The starting design was a minibinder of 63 residues whose two helices lay against a GAF domain-containing protein from Myxococcota. All structures and outcomes described here were computed, and none was measured in an experiment.

Target: MRAALDGERDAVAIEATLACLLWETLVQTNWCGFYRRVGDRTLAVGPYQGTMGCLRIDFDRGVCGACARTHEVQLVPDVSRFPGHIACDDRTRSELVVPVVVGGELRAVLDLDSPHLAAFDRAEADLLVALVADVFAGATF

Starting design: RRRRDEYERQLEAALERLRRRIERLSNGGASGFEARLYRAVYDFLLELLERRRRERRRERRRQ

Predicted starting complex, target first:
Amino acid sequence: MRAALDGERDAVAIEATLACLLWETLVQTNWCGFYRRVGDRTLAVGPYQGTMGCLRIDFDRGVCGACARTHEVQLVPDVSRFPGHIACDDRTRSELVVPVVVGGELRAVLDLDSPHLAAFDRAEADLLVALVADVFAGATF
Amino acid sequence: RRRRDEYERQLEAALERLRRRIERLSNGGASGFEARLYRAVYDFLLELLERRRRERRRERRRQ
């Protein structure tokens, strides 16, 4: 009865839609999608666009792991200089990862990869942080 | 220069697609979530486009 007025809270629907829209517009990306927390310290691939990525990422590894551990955006202009980088795609040269924190809990990360160095800047990162906070407010994981 | 023009065209096209989608949702009585998501992405893309336009204006002034 009231379902149309409650809005959509399903995290998978938000993730899939956002990944699609960002993929269509942020043309510098070769991967755009989400990794979801599936345990205390493991991320698993969620909805994404691009070629096949990693299935699982430990919180201890990679740019996505750093984002998950710190709850802070990770803006990496050159992944070859990032200690512990995981090369899910050989083409990736720069990466931007944005945390999805709801109710103080890390639920996912938004991961953007590019084959170009410094493909993302601080302004884009800040706008994406704000976008993610807005669209995932109240989301059900 | 060519990459900048293409990126701005992509943003403009995406903004127009989103505007039309939001309009259809409003006319059809669709849920608030889909419209809210599209509006949030619209605002994000609009700010990206405006920053690119400001950047071009600054570059012209330096010449």

The binder's second helix supplied most of the interface. Its Leu37, Tyr38, Val41, Phe44, Leu45 and Leu48 covered a largely hydrophobic surface running from target Thr17 and Leu21 to Leu127 and Leu131. The first helix lay along target residues 21 to 27, and binder Arg17 and Arg52 formed salt bridges with target Glu24 and Glu124. Each step mutated the baseline, the best binder up to that point.

The model output for Gln10Val/Phe33Tyr/Phe44Lys was impaired binding. The variant could not be placed reliably, so its contacts were unknown. Phe44 had nestled among target Leu22, Leu127, Leu128 and Leu131, and burying a charged lysine there was probably costly. The other mutations altered contacts with target Val27 and around target Gly7, and may have contributed.

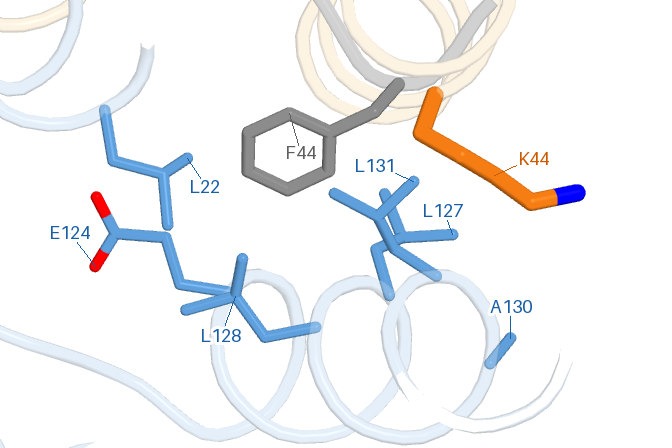
Phe44Lys near target Leu22, Leu127, Leu128 and Leu131, with the old side chain in gray, the new one in orange and target residues in blue. These views use one predicted model apiece and draw its polar contacts as dashes; some don't hold up in repeat predictions, and the text doesn't count them.

According to the structural model, Tyr7His/Phe33Tyr/Phe44Tyr decreased binding. Position 7 shifted from target Leu26 to Val27, and position 33 kept target Ile14 but exchanged Gly7 and Glu8 for Arg9. Tyr44 touched the same leucines as Phe44, though its hydroxyl may have been poorly accommodated in such nonpolar surroundings.

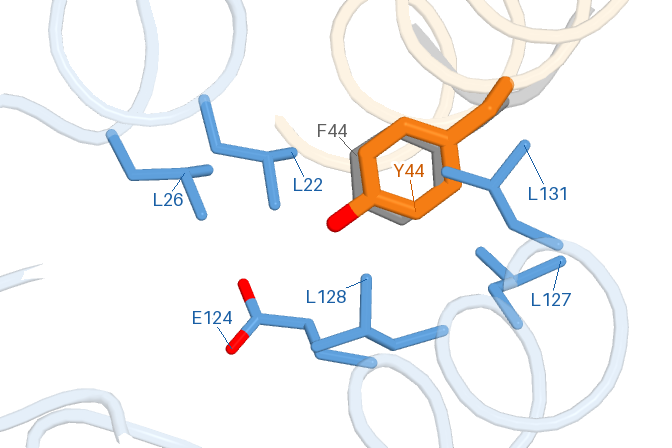
Phe44Tyr among target Leu22, Leu127, Leu128 and Leu131.

Carrying Phe33Tyr/Leu37Lys/Val41Arg/Phe44Tyr, the modelled complex appeared far less stable than the baseline. No dependable pose emerged. Leu37 had rested against target Thr17 and Val135, and Val41 against target Leu21. Placing charges on these successive helical turns plausibly disrupted the hydrophobic face.

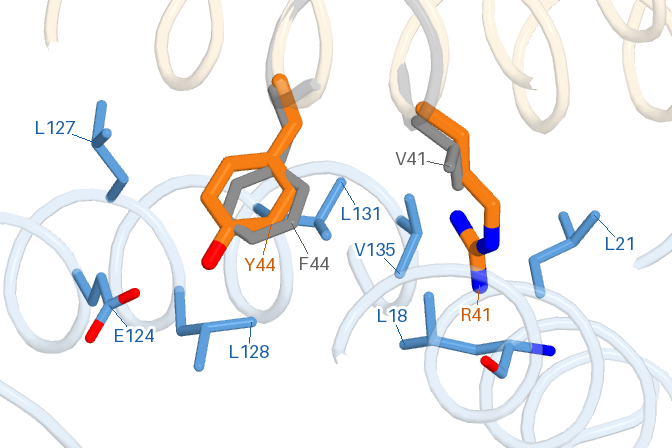
Phe44Tyr and Val41Arg, laid onto the earlier design's pose, near target Leu21, Leu127, Leu128 and Leu131.

The Tyr7Val/Leu18Ile/Ala40Gly change was predicted to hurt binding, and left the binder's placement uncertain. Tyr7 had touched target Leu26, Leu18 had met target Leu21, and Ala40 had only grazed target Leu131, Asp134 and Val135. Glycine and β-branched residues are poorer helix formers than alanine and leucine, which may have mattered here.

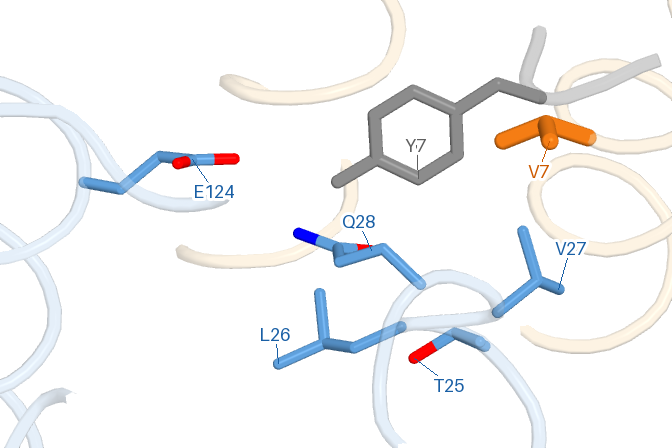
Tyr7Val beside target Thr25, Leu26 and Val27.

For Arg36Ala/Leu37Asn/Leu45Asn, the model indicated severely impaired binding, with no trustworthy pose. Arg36 had been only marginally in contact with target Asp134. The likelier cause was the replacement of leucines with small polar amides, at position 37 against target Thr17 and Val135 and at position 45 against target Thr25.

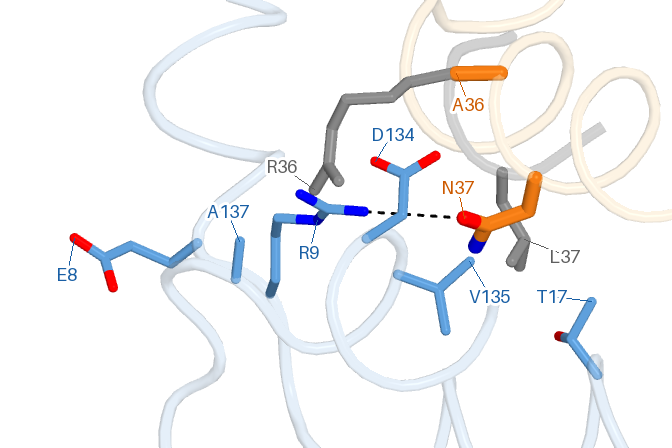
Leu37Asn and Arg36Ala near target Thr17, Asp134 and Val135.

In the prediction, Phe33Leu/Phe44Tyr/Arg52Glu decreased binding. The pose was again unresolved. Arg52Glu put a negative charge where a salt bridge to target Glu124 had been, suggesting repulsion, but the hydroxyl at 44 and the loss of the ring at 33 could also have played a part.

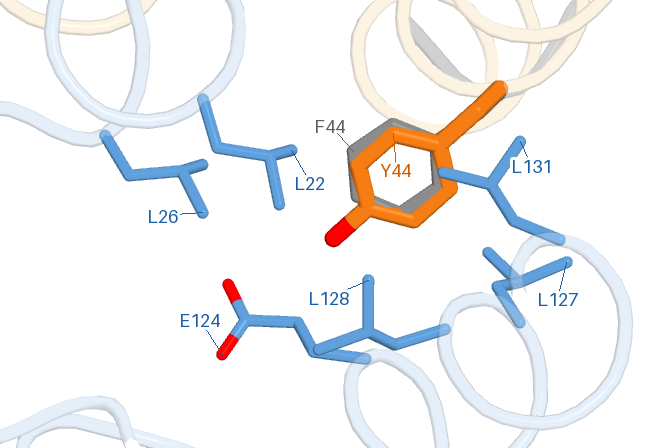
Phe44Tyr with target Leu22, Leu26, Leu127, Leu128 and Leu131.

With Tyr7Arg/Phe33Gly/Leu48Ile, the computed complex appeared more stable, and this variant became the baseline. Phe33 had leaned on target Gly7, Glu8 and Ile14, whereas Gly33 formed a backbone-to-backbone hydrogen bond with target Asp6. Removing the ring may have let the main chain approach that loop. Arg7 moved from target Leu26 to Val27, Ile48 kept target Glu124 but lost Leu127, and binder Val41 gained target Leu131. No single mutation could be credited.

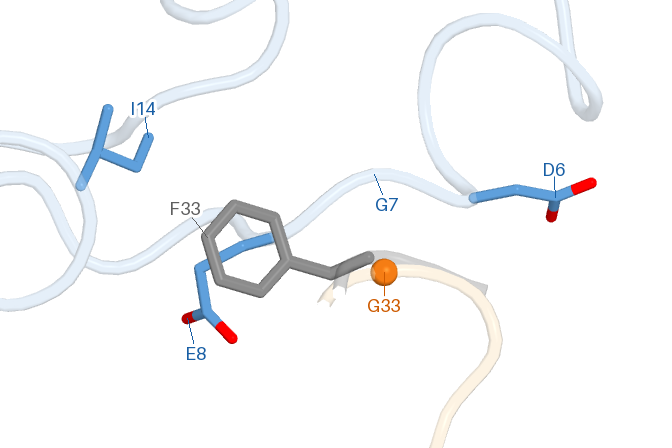
Phe33Gly beside target Asp6, Gly7, Glu8 and Ile14.

The Glu34Ile/Ile48Leu/Arg52Lys change was predicted to help binding and was carried forward. Glu34 had lacked a steady partner, but Ile34 reached target Arg2 and Leu5. The restored Leu48 spanned target Ala123, Glu124 and Leu127, and the salt bridge from position 52 moved from target Glu124 to Asp121. Binder Phe44 also gained target Leu26, and binder Arg51 gained target Leu127. This broader nonpolar coverage apparently outweighed the loss of the previous step's new contacts, including the Gly33 hydrogen bond.

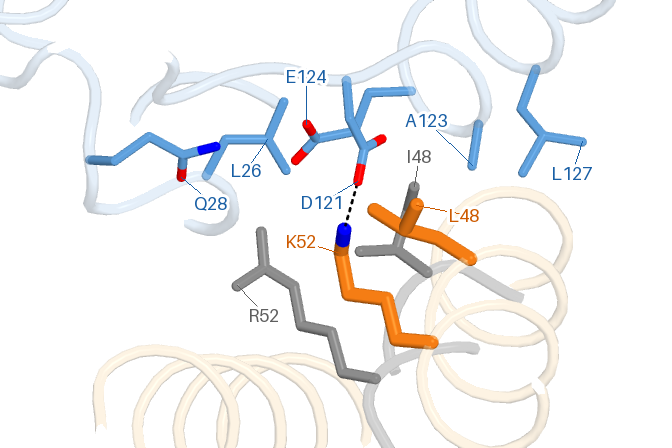
Ile48Leu and Arg52Lys near target Asp121, Ala123, Glu124 and Leu127.

The model gave improved binding for Ser31Asp/Gly32Pro/Leu37Val/Glu55Ala, which became the new baseline. Positions 31 and 32 had scarcely reached the target. Now Asp31, in the binder's loop, lay against target Gly7 and Glu8 and hydrogen-bonded to the Glu8 backbone, while Pro32 met target Asp6 and Gly7. Proline suits the first turn of a helix and may have stiffened this corner. Val37 kept target Thr17 and traded Val135 for Leu18, and binder Ile34 gained target Glu8 and Thr17. Ala55 made no lasting contact but removed a negative charge near target Asp121.

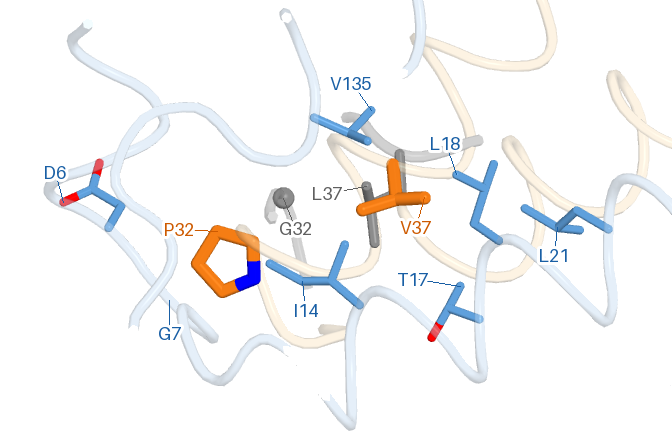
Leu37Val and Gly32Pro near target Asp6, Gly7, Thr17 and Leu18.

According to the model, Arg36Asn/Arg51Phe/Lys52Val decreased binding. In the baseline, Arg36 hydrogen-bonded to the backbone of target Asp134 and Val135, but the shorter Asn36 simply touched target Ala4. Phe51 moved from target Leu127 to Ala123, and Val52 could not keep the salt bridge to target Asp121. Binder Arg7 also lost a hydrogen bond to the target Ala119 backbone. The nonpolar contacts that took their place seemed a poor exchange.

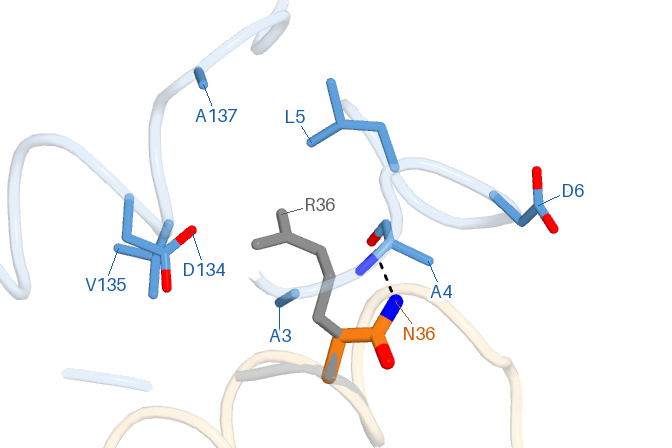
Arg36Asn near target Ala4, Asp134 and Val135.

Carrying Glu47Arg/Leu48Gln/Arg51His, the predicted complex appeared less stable than the baseline. Arg47 still touched target Leu127, but Gln48 and His51 both let go of it. Gln48 also left target Ala123, and its new hydrogen bond to target Glu124 apparently did not compensate. Binder Arg7 and Arg17 lost their hydrogen bonds to the target backbone as well.

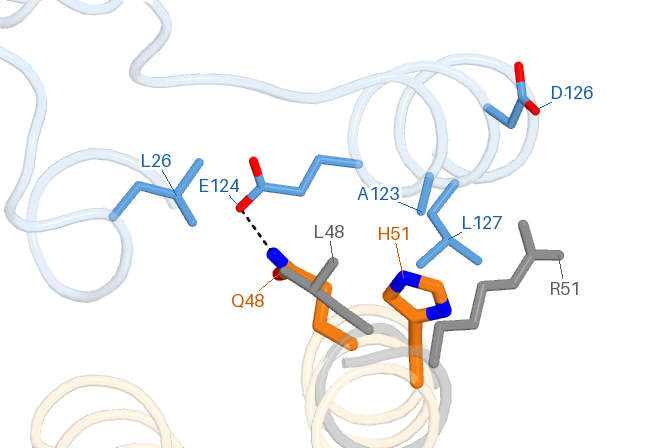
Leu48Gln and Arg51His near target Ala123, Glu124 and Leu127.

The Tyr38Phe/Phe44Trp/Glu47Gln/Leu48Phe change was expected to hurt binding badly, and yielded no reliable pose. Larger rings at 44 and 48 may have crowded one another around target Leu127, which position 47 had also touched. The effect of removing the Tyr38 hydroxyl, near target Thr17 and Leu21, could not be separated out.

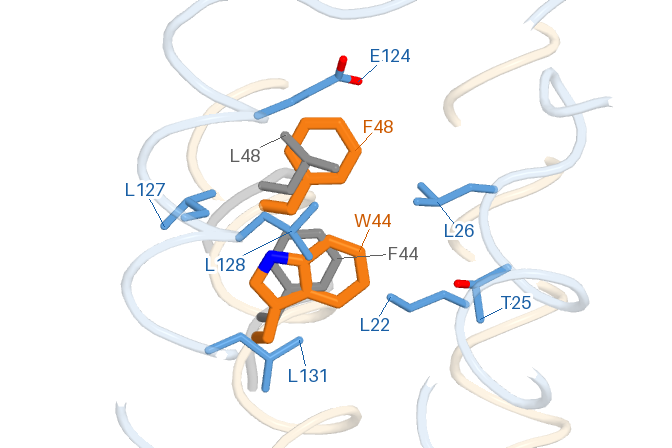
Phe44Trp and Leu48Phe near target Leu22, Glu124, Leu127 and Leu131.

Model output for Arg36Tyr/Tyr38Leu/Leu48Ala/Lys52Asn showed greatly impaired binding. Tyr36 spread across target Arg2, Ala4, Leu5, Asp134 and Val135 and hydrogen-bonded to Asp134. However, Leu38 lost target Thr17, Ala48 only brushed target Leu127, Asn52 gave up the salt bridge, and binder Asp31 came away from the target loop. A well-connected residue at the edge seemingly could not offset these losses along the helix.

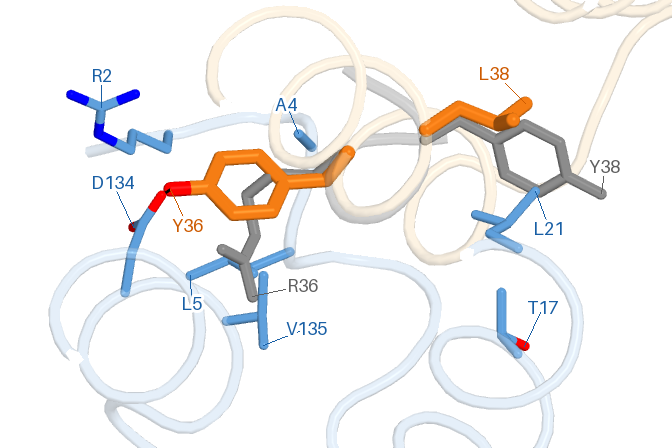
Arg36Tyr and Tyr38Leu near target Ala4, Thr17, Leu21, Asp134 and Val135.

In the structural model, Leu18Glu/Arg21Gln/Arg36Lys decreased binding. Leu18 had been only lightly in touch with target Leu21. Glu18 reached target Thr25 but brought a like charge close to target Glu24, just as Gln21 gave up the salt bridge to that residue. Lys36 held no steady contact, suggesting that positive charge alone could not replace arginine's hydrogen bonding to the target backbone.

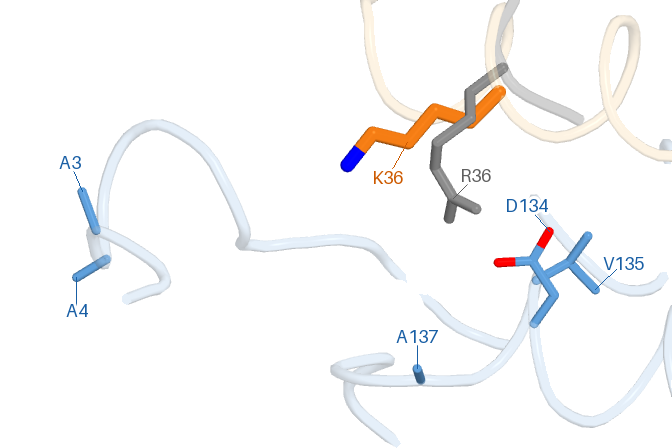
Arg36Lys near target Asp134 and Val135.

With Ala14Val/Arg21Asp/Leu48Tyr, the modelled complex appeared less stable. Val14 stayed against target Thr25, and Tyr48 kept leucine's partners while adding a hydrogen bond to target Asp121. Yet Asp21 forfeited the salt bridge to target Glu24, binder Arg17 lost its hold on that residue's backbone, and binder Phe44 slipped off target Leu22. These losses were a more evident explanation than the contacts at 48.

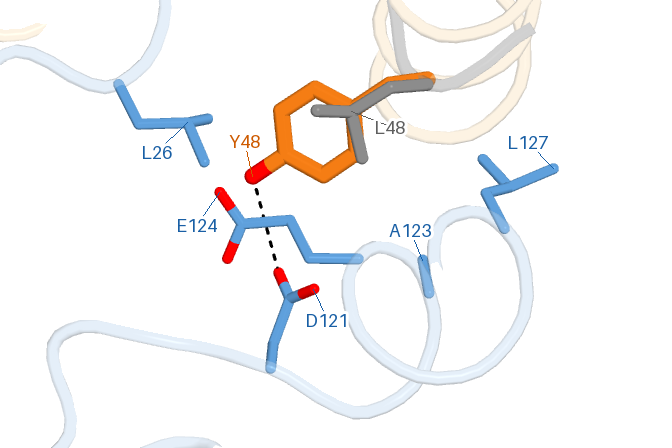
Leu48Tyr near target Asp121, Ala123, Glu124 and Leu127.

The Arg17Ser/Arg36Met/Leu45Tyr change was predicted to hurt binding. Tyr45 kept target Thr25, hydrogen-bonded to it and to the target Leu26 backbone, and lay against Leu26, which binder Phe44 now lost. Ser17 and Met36 gave up the arginines' hydrogen bonds to the target backbone, although Met36 still touched target Val135. Binder Arg7 lost its bond to target Ala119 too, and together these losses probably outweighed the gains.

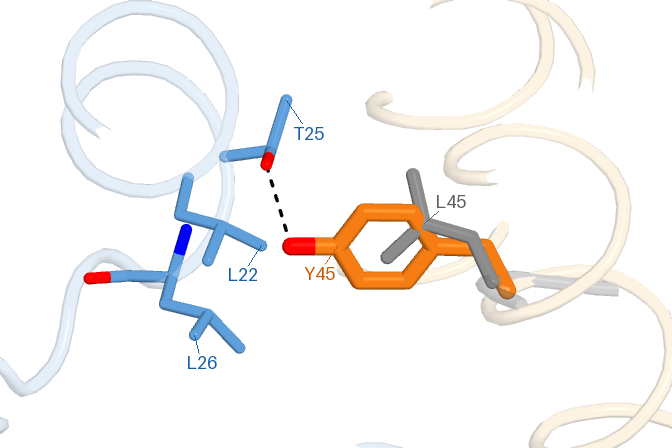
Leu45Tyr beside target Leu22, Thr25 and Leu26.

The best design overall was the baseline reached with Ser31Asp/Gly32Pro/Leu37Val/Glu55Ala, which also retained Tyr7Arg, Phe33Gly, Glu34Ile and Arg52Lys. It was predicted to bind far better than the start, with a confidently modelled interface.

Final design: RRRRDERERQLEAALERLRRRIERLSNGGADPGIARVYRAVYDFLLELLERKRRARRRERRRQ

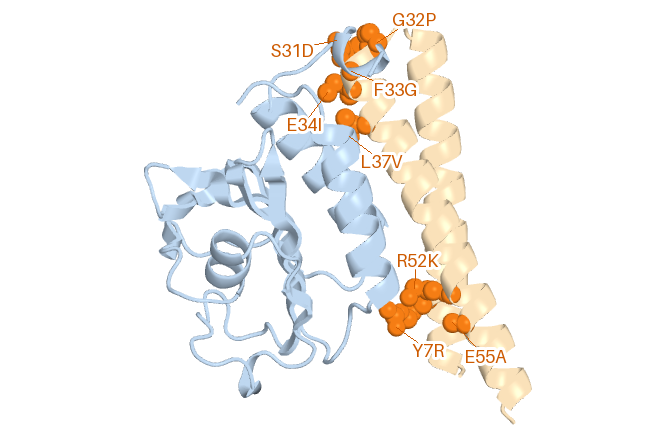
The whole final complex, with the target in pale blue, the binder in pale orange and side chains that differ from the start as orange spheres.

Because mutations always came in groups, the preferences at individual positions remained inferences. The predictions favored a largely nonpolar face on the binder's second helix: Phe44 in the target's leucine cluster, Leu48 over target Ala123, Glu124 and Leu127, and Ile34, Val37, Tyr38, Val41 and Leu45 along the target helix from Thr17 to Thr25. At the start of that binder helix, they favored Asp31, Pro32 and Gly33, a compact corner beside target Asp6 to Glu8.

Around the rim, the predictions favored basic binder side chains: Arg7 for target Glu124 and the Ala119 backbone, Arg17 and Arg21 for target Glu24, Arg36 for the backbone of target Asp134 and Val135, and Lys52 for target Asp121. They disfavored designs with charged or small polar residues in the hydrophobic face, with anything tried in place of Phe44, with aromatic or much smaller residues at 48, or with acids facing the target's acidic rim.